Student: What surface does this minibinder cover on its target, the YodL-like protein from Tissierella praeacuta?

Tutor: Its two helices lie across a patch made mostly of loops and helices, where aromatic rings mix with polar and charged groups. All structures and outcomes here are computed, with no binding measurements behind them.

Student: The target sequence is: MQFMKNEESLKNVRIWQLKADSDFSMRFISFDEFEKQFGQPDKNSDEVIYDGSLPTNNLDAIYEICNSNHPNSYKGHSLSMSDVVEMYDENGSEFHYVDRFGFKEIGFETQEQTQAFDMKM

The 65-residue starting binder is: GPSPENRAKIAALGAQAKEIIRQLTEKVKANGGKLDDELVAEVNRVVNEQLPPVQPEMRKLNKEP

Backbone model:
């Protein structure tokens, strides 16, 4: 009967931060400001600095953990605006841009994926 | 949303964060716009040391009644 007593299944968490060779002005800005200057966030500009499990699926809690007490194997800086939190499991990924006061769900697609998506529209 | 008092605190913390980022931006510009290993370490150090008292506090104040 252990499957009858259900909690929310924890997802895995990836944290993406902009690569060192990305334009520095892309960093530490709100989603609206990013979109106006650079368009949609693009995975090719980012790298994974953490990939693991955290004891929560709550984005605000993840933000606090990644600012106050970095988990093992966390490589980058404290989670800040312009970073992307990926919540994922076997069913896929959700991507959340760290905005000024919350999170903005994004597609986080490459240029090639964006072109294919636009052609279907 | 936040009270007038909390909005004032948020604005002050926001200005502090913005000045920190502006100073990092000037260091990167002085290095030709490039983040070499030394500047990556400096950015990480500054963000890890100076922004946690600022960014999480702004978010907490924004949620308070």
């Amino acid at each position: 009967m252990q499957f009858m007593k259900n909690e929310e299944s924890l997802k895995n968490v990836r944290i993406w931060q902009l690569k060192a060779d990305s334009d520095f002005s892309m960093r530490f800005i709100s989603f609206d400001e990013f979109e106006k200057q650079f368009g949609q966030p693009d995975k090719n500009s980012d790298e994974v600095i953490y990939d693991g499990s955290l004891p929560t699926n709550n984005l605000d809690a993840i933000y606090e953990i990644c600012n106050s007490n970095h988990p093992n194997s966390y490589k980058g800086h404290s989670l800040s605006m312009s970073d992307v939190v990926e919540m994922y499991d076997e069913n896929g990924s959700e991507f959340h841009y760290v905005d000024r006061f919350g999170f903005k769900e994004i597609g986080f697609e490459t240029q090639e994926q964006t072109q294919a998506f636009d052609m279907k529209m | 949303g936040p009270s007038p008092e909390n909005r004032a605190k948020i604005a002050a913390l926001g200005a502090q964060a913005k000045e920190i980022i502006r100073q990092l931006t000037e260091k990167v510009k002085a290095n030709g716009g490039k983040l070499d290993d030394e500047l990556v370490a400096e950015v990480n150090r500054v963000v890890n040391e100076q922004l946690p008292p600022v960014q999480p506090e702004m978010r907490k104040l924004n949620k308070e009644p």

What does M58E, in the binder's second helix, do?

Tutor: It ranks far worse than the start. M58 rests against target F101, whereas the glutamate version cannot be placed reliably on the target. Trading nonpolar contact for a charge may be costly in this setting, but without a dependable structure the cause stays open.

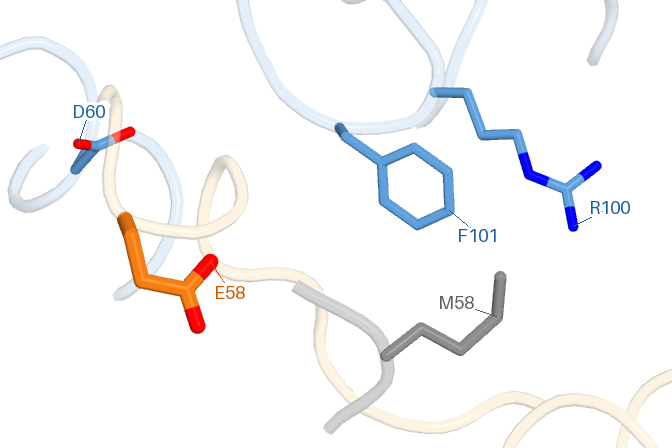
M58E is laid onto the earlier pose near target D60, R100 and F101, with the old side chain gray, the new one orange and target residues blue. The close-ups each come from a single predicted structure, whose polar contacts are dashed; only those that persist from model to model count as bonds in the text.

Student: What about I10A/V47I/R59M?

Tutor: That candidate ranks worse than the start. Binder A10 loses the contact with target F101, while I47 keeps valine's partners, target F28 and H77. Binder R59 lies against target Y63, F101 and G102 and hydrogen bonds to the backbone of D99 and G102; methionine merely grazes target D60. Binder Q55 gains contact with target Y63. The lost hydrogen bonds plausibly matter, though no mutation is isolated.

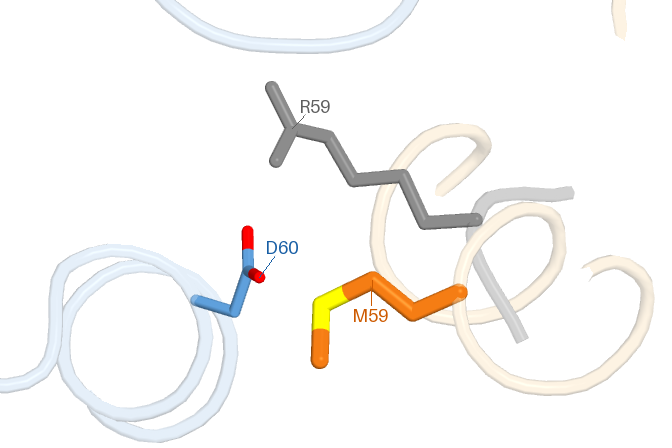
R59M is shown near target D60, with the old binder laid onto the new pose.

Student: And V28F, in the first helix?

Tutor: It is predicted to be strongly deleterious. Both valine and phenylalanine touch target F24, so the contacts don't explain the drop. The larger ring may simply fit poorly.

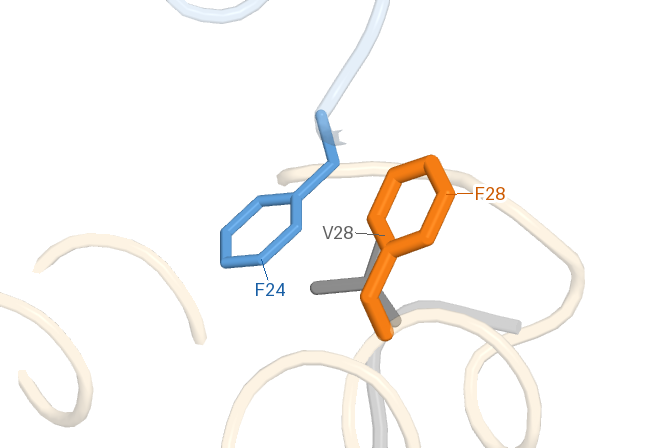
V28F is shown with target F24.

Student: How does nearby T25V fare?

Tutor: It is expected to be a weaker binder than the start. Threonine and valine are similar in shape, and both meet target F24. The hydroxyl may be useful, but the contacts don't show how.

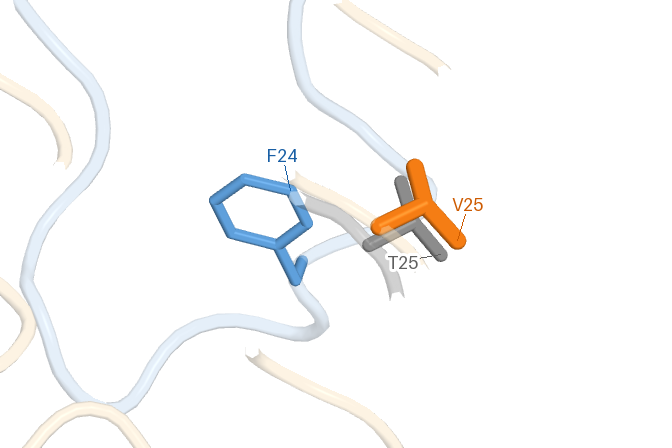
T25V appears beside target F24.

Student: What happens with L35R, in the loop between the helices?

Tutor: It ranks worse, so the start remains the running best. Leucine sits against target A20 and F24. Arginine keeps both and adds hydrogen bonds to target A20 and S22, while binder P52 gains target N67. However, arginine puts a positive charge near target R27, and that repulsion or the loss of leucine's nonpolar shape could outweigh the gains.

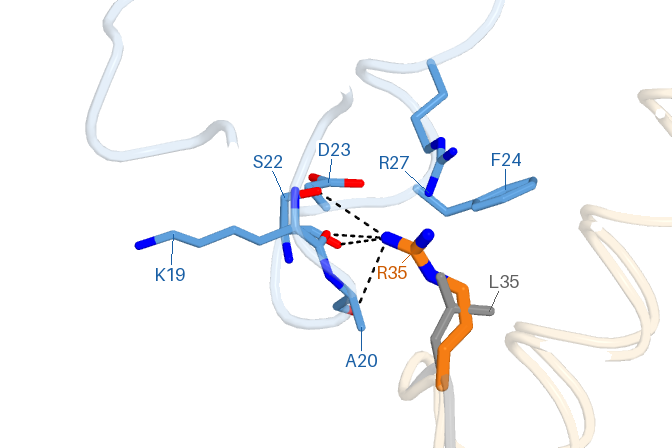
L35R is shown among target K19, A20, S22, D23, F24 and R27.

Student: And P56I, in the second helix?

Tutor: This ranks better and becomes the running best. Proline touches target Y63 and N67; isoleucine keeps only N67, which binder P52 now also meets. Packing fades between binder M58 and target F101, and between binder R59 and target G102. The contacts therefore offer no clear explanation. Replacing proline restores a backbone NH, which may steady the helix.

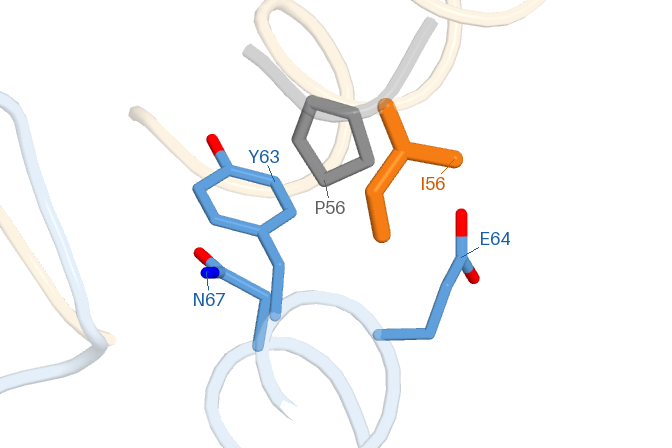
P56I is shown with target Y63, E64 and N67.

Student: With P56I carried forward, what does N44F do?

Tutor: It is predicted to be neutral and is not kept. Asparagine, in the second helix, contacts target H77, and the ring reaches G76 as well. Binder M58 regains target F101, while binder T25 loses target F24, so the changes may cancel.

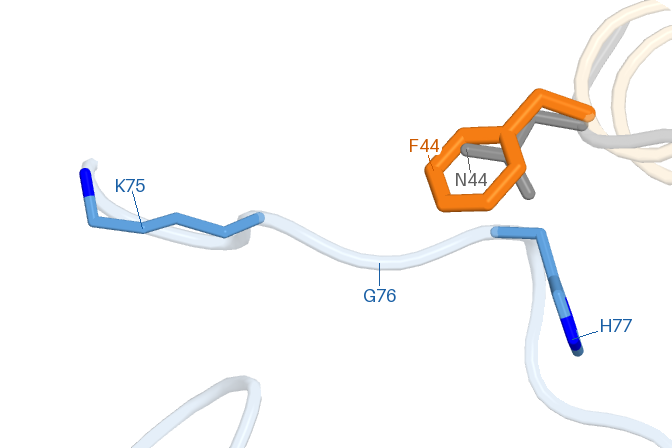
N44F appears beside target K75, G76 and H77.

Student: How about L35D/V47T/N62T?

Tutor: It ranks far worse than the running best, and no reliable bound arrangement emerges. Beforehand, binder L35 covers target A20 and F24, binder V47 meets target F28 and H77, and binder N62 touches target F101. Putting polar groups at two nonpolar contacts is a plausible cause, but the three effects cannot be separated.

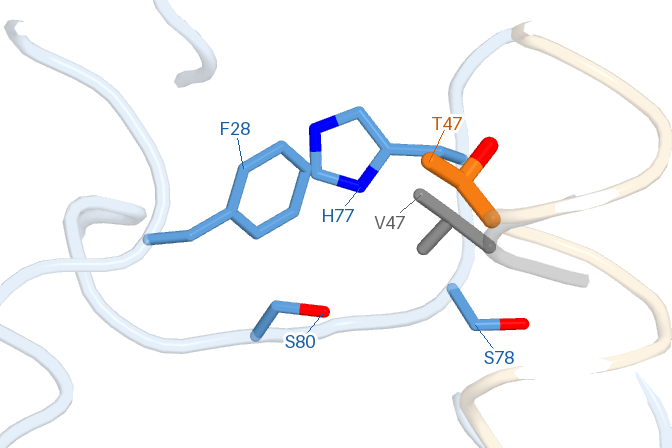
V47T is shown with target F28, H77, S78 and S80.

Student: What does N48D change?

Tutor: The ranking stays about the same, and N48 is retained. Aspartate loses asparagine's packing against target H77 but still hydrogen bonds to the backbone and side chain of target S78. Binder Q55 gains a hydrogen bond to target Y63. Both N48 and D48 offer an acceptor oxygen, which may be what this site needs.

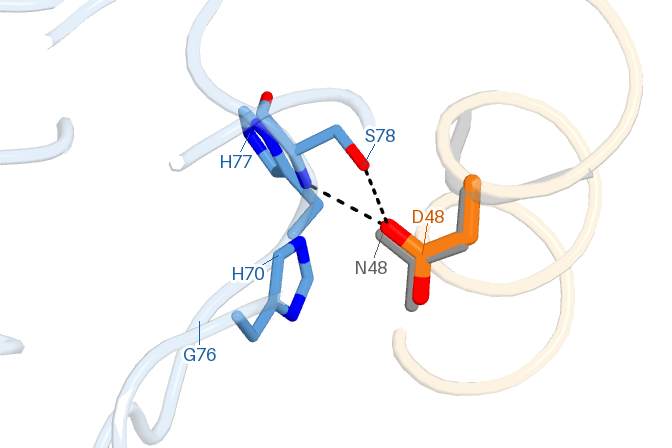
N48D is shown among target H70, G76, H77 and S78.

Student: And G14A, in the first helix?

Tutor: The prediction is neutral, leaving the running best unchanged. Glycine only brushes target R100, and alanine has no consistent partner. Alanine generally favors helices, but no advantage shows here.

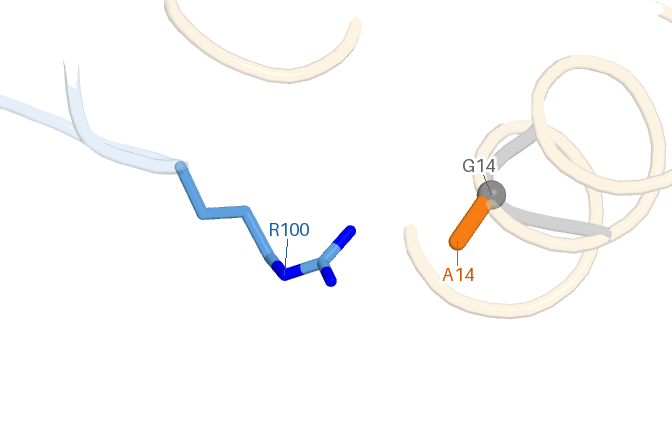
G14A appears near target R100.

Student: Back in the loop, what about L35N?

Tutor: A weaker binder is expected. Asparagine still touches target A20 and adds a hydrogen bond to its backbone, but loses target F24. Binder Q55 also gains a hydrogen bond to target Y63. Since arginine keeps the F24 contact and also ranks worse, the shared problem may be replacing a nonpolar side chain with a polar one.

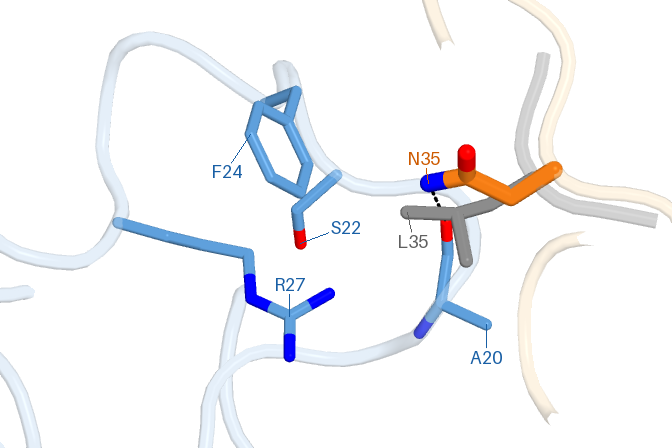
L35N is shown with target A20, S22, F24 and R27.

Student: How does I21V/L35Q/K63L compare?

Tutor: It ranks worse than the running best. Binder V21 still meets target F28, and binder Q35 keeps target A20 and F24 while hydrogen bonding to the A20 backbone. The bond from binder Q55 to target Y63 appears again. K63L removes a salt bridge with target D60 and supplies no lasting contact. That loss, the polar loop residue or the smaller valine could each contribute.

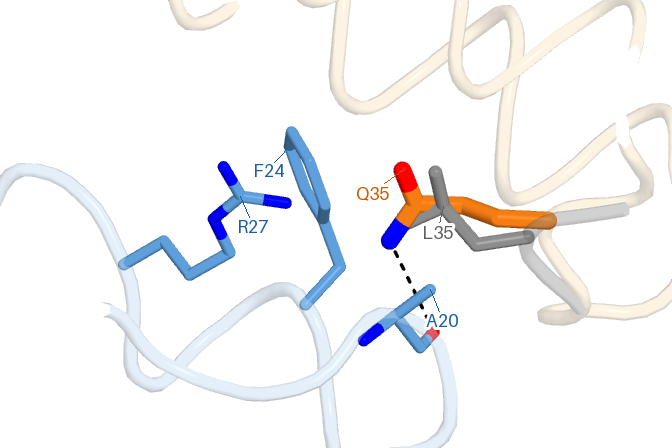
L35Q appears beside target A20, F24 and R27.

Student: What about V28R/R59I/K63A?

Tutor: The combination is predicted to be strongly deleterious, with no trustworthy placement on the target. It puts a charge where binder V28 meets target F24. It also removes binder R59, which contacts target Y63, F101 and the D99 backbone, and binder K63, which pairs with target D60. Any of these could be responsible.

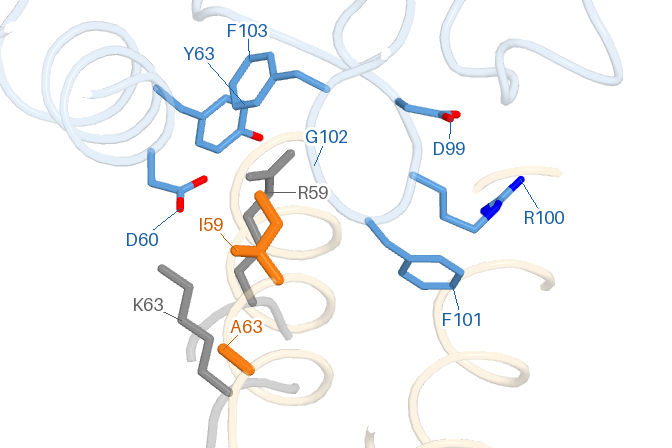
R59I/K63A is shown with target D60, Y63 and D99 through F103.

Student: And I21L/L35I/N48L?

Tutor: This is expected to be a much weaker binder, and its position on the target is uncertain. I21L and L35I alter the branching of side chains that meet target F28, and target A20 and F24, respectively. Leucine at binder position 48 cannot make asparagine's side-chain hydrogen bonds to target S78. That contrast with the tolerated aspartate is suggestive, but N48L is not tested alone.

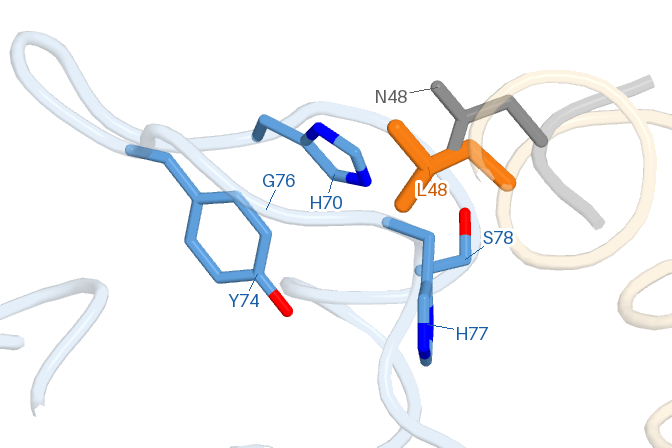
N48L is laid onto the earlier pose near target H70, Y74, G76, H77 and S78.

Student: What does N44F/Q55W/M58E do?

Tutor: It ranks better and becomes the running best. Binder F44 extends the contact with target H77 to G76. Where binder Q55 only skims target Y63, W55 lies against target S80. Binder M58 hardly reaches target R100 and F101, whereas E58 packs against both and forms a salt bridge with R100. Binder V47 also gains target S78.

Yet N44F alone is neutral, and M58E ranks far worse in the starting design. Perhaps I56 or the accompanying mutations let the glutamate reach its partner. Q55W is never isolated, so the credit belongs to the combination.

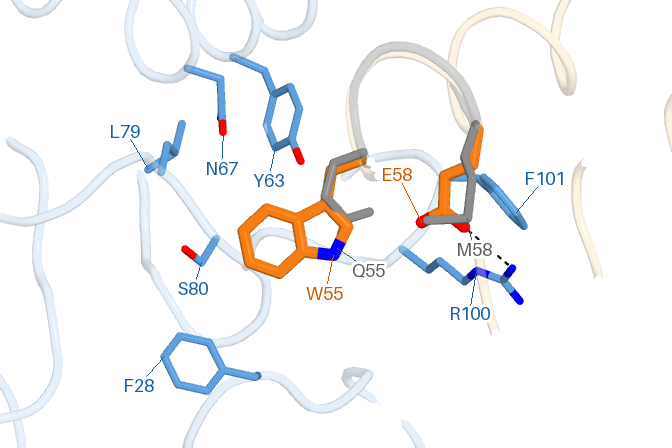
Q55W/M58E is shown with target F28, Y63, N67, L79, S80, R100 and F101.

Student: On that background, how does I21F/P52H/R59K fare?

Tutor: It ranks far worse. Binder F21 adds target F24 to its contact with F28, and binder H52 keeps target N67, hydrogen bonds to it and reaches Y63 and S78. Binder K59 retains target Y63 and the R100 backbone bond, but loses arginine's salt bridge with target D60, packing with F101 and backbone bonds to D99 and G102. Elsewhere, binder L24, V43 and W55 gain contacts while V47, N48 and I56 lose some. Lysine probably cannot reproduce arginine's broad hydrogen-bonding group, though the new rings may also disturb the fit.

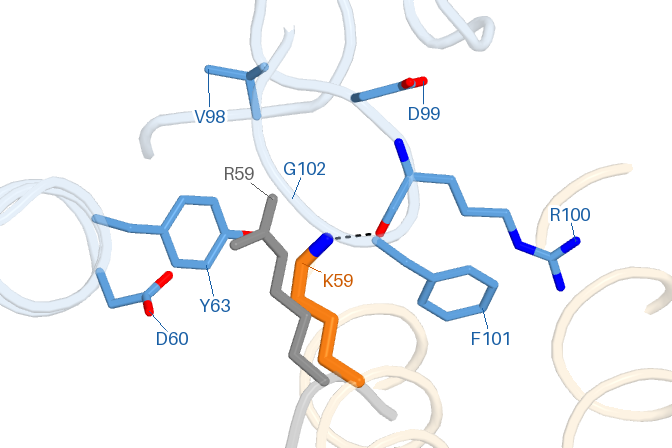
R59K is shown with target D60, Y63 and V98 through G102.

Student: Which design is best overall?

Tutor: The one carrying N44F/Q55W/P56I/M58E, which ranks far better than the start and has a confidently predicted interface. Its sequence is: GPSPENRAKIAALGAQAKEIIRQLTEKVKANGGKLDDELVAEVFRVVNEQLPPVWIEERKLNKEP

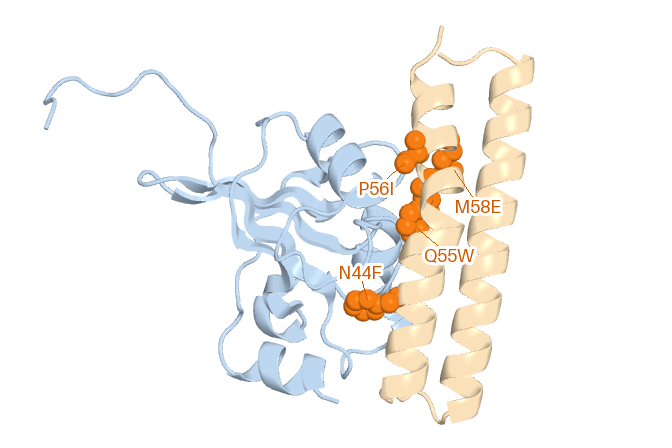
The final complex shows the target in pale blue and the binder in pale orange, with side chains that differ from the start as orange spheres.

Student: So what does this target want from a binder?

Tutor: The predictions favor aliphatic side chains over target F24 and F28, supplied by binder I21, V28, L35, V43 and V47. They disfavor phenylalanine at binder position 28, valine in place of T25, and polar replacements for L35, even ones that add hydrogen bonds.

At target S78, they favor a short hydrogen-bonding partner, asparagine or aspartate at binder position 48. The best design also keeps binder R59 against the target loop from D99 to G102, binder K63 paired with target D60, and binder I10 and N62 on target F101. Every candidate replacing R59 or K63 ranks worse, although always with other mutations present.

Finally, the predictions favor isoleucine over proline at binder position 56 and, on that background, aromatic F44 and W55 together with E58 facing target R100. Those three are supported as a set, and the glutamate should not be assumed to help on its own.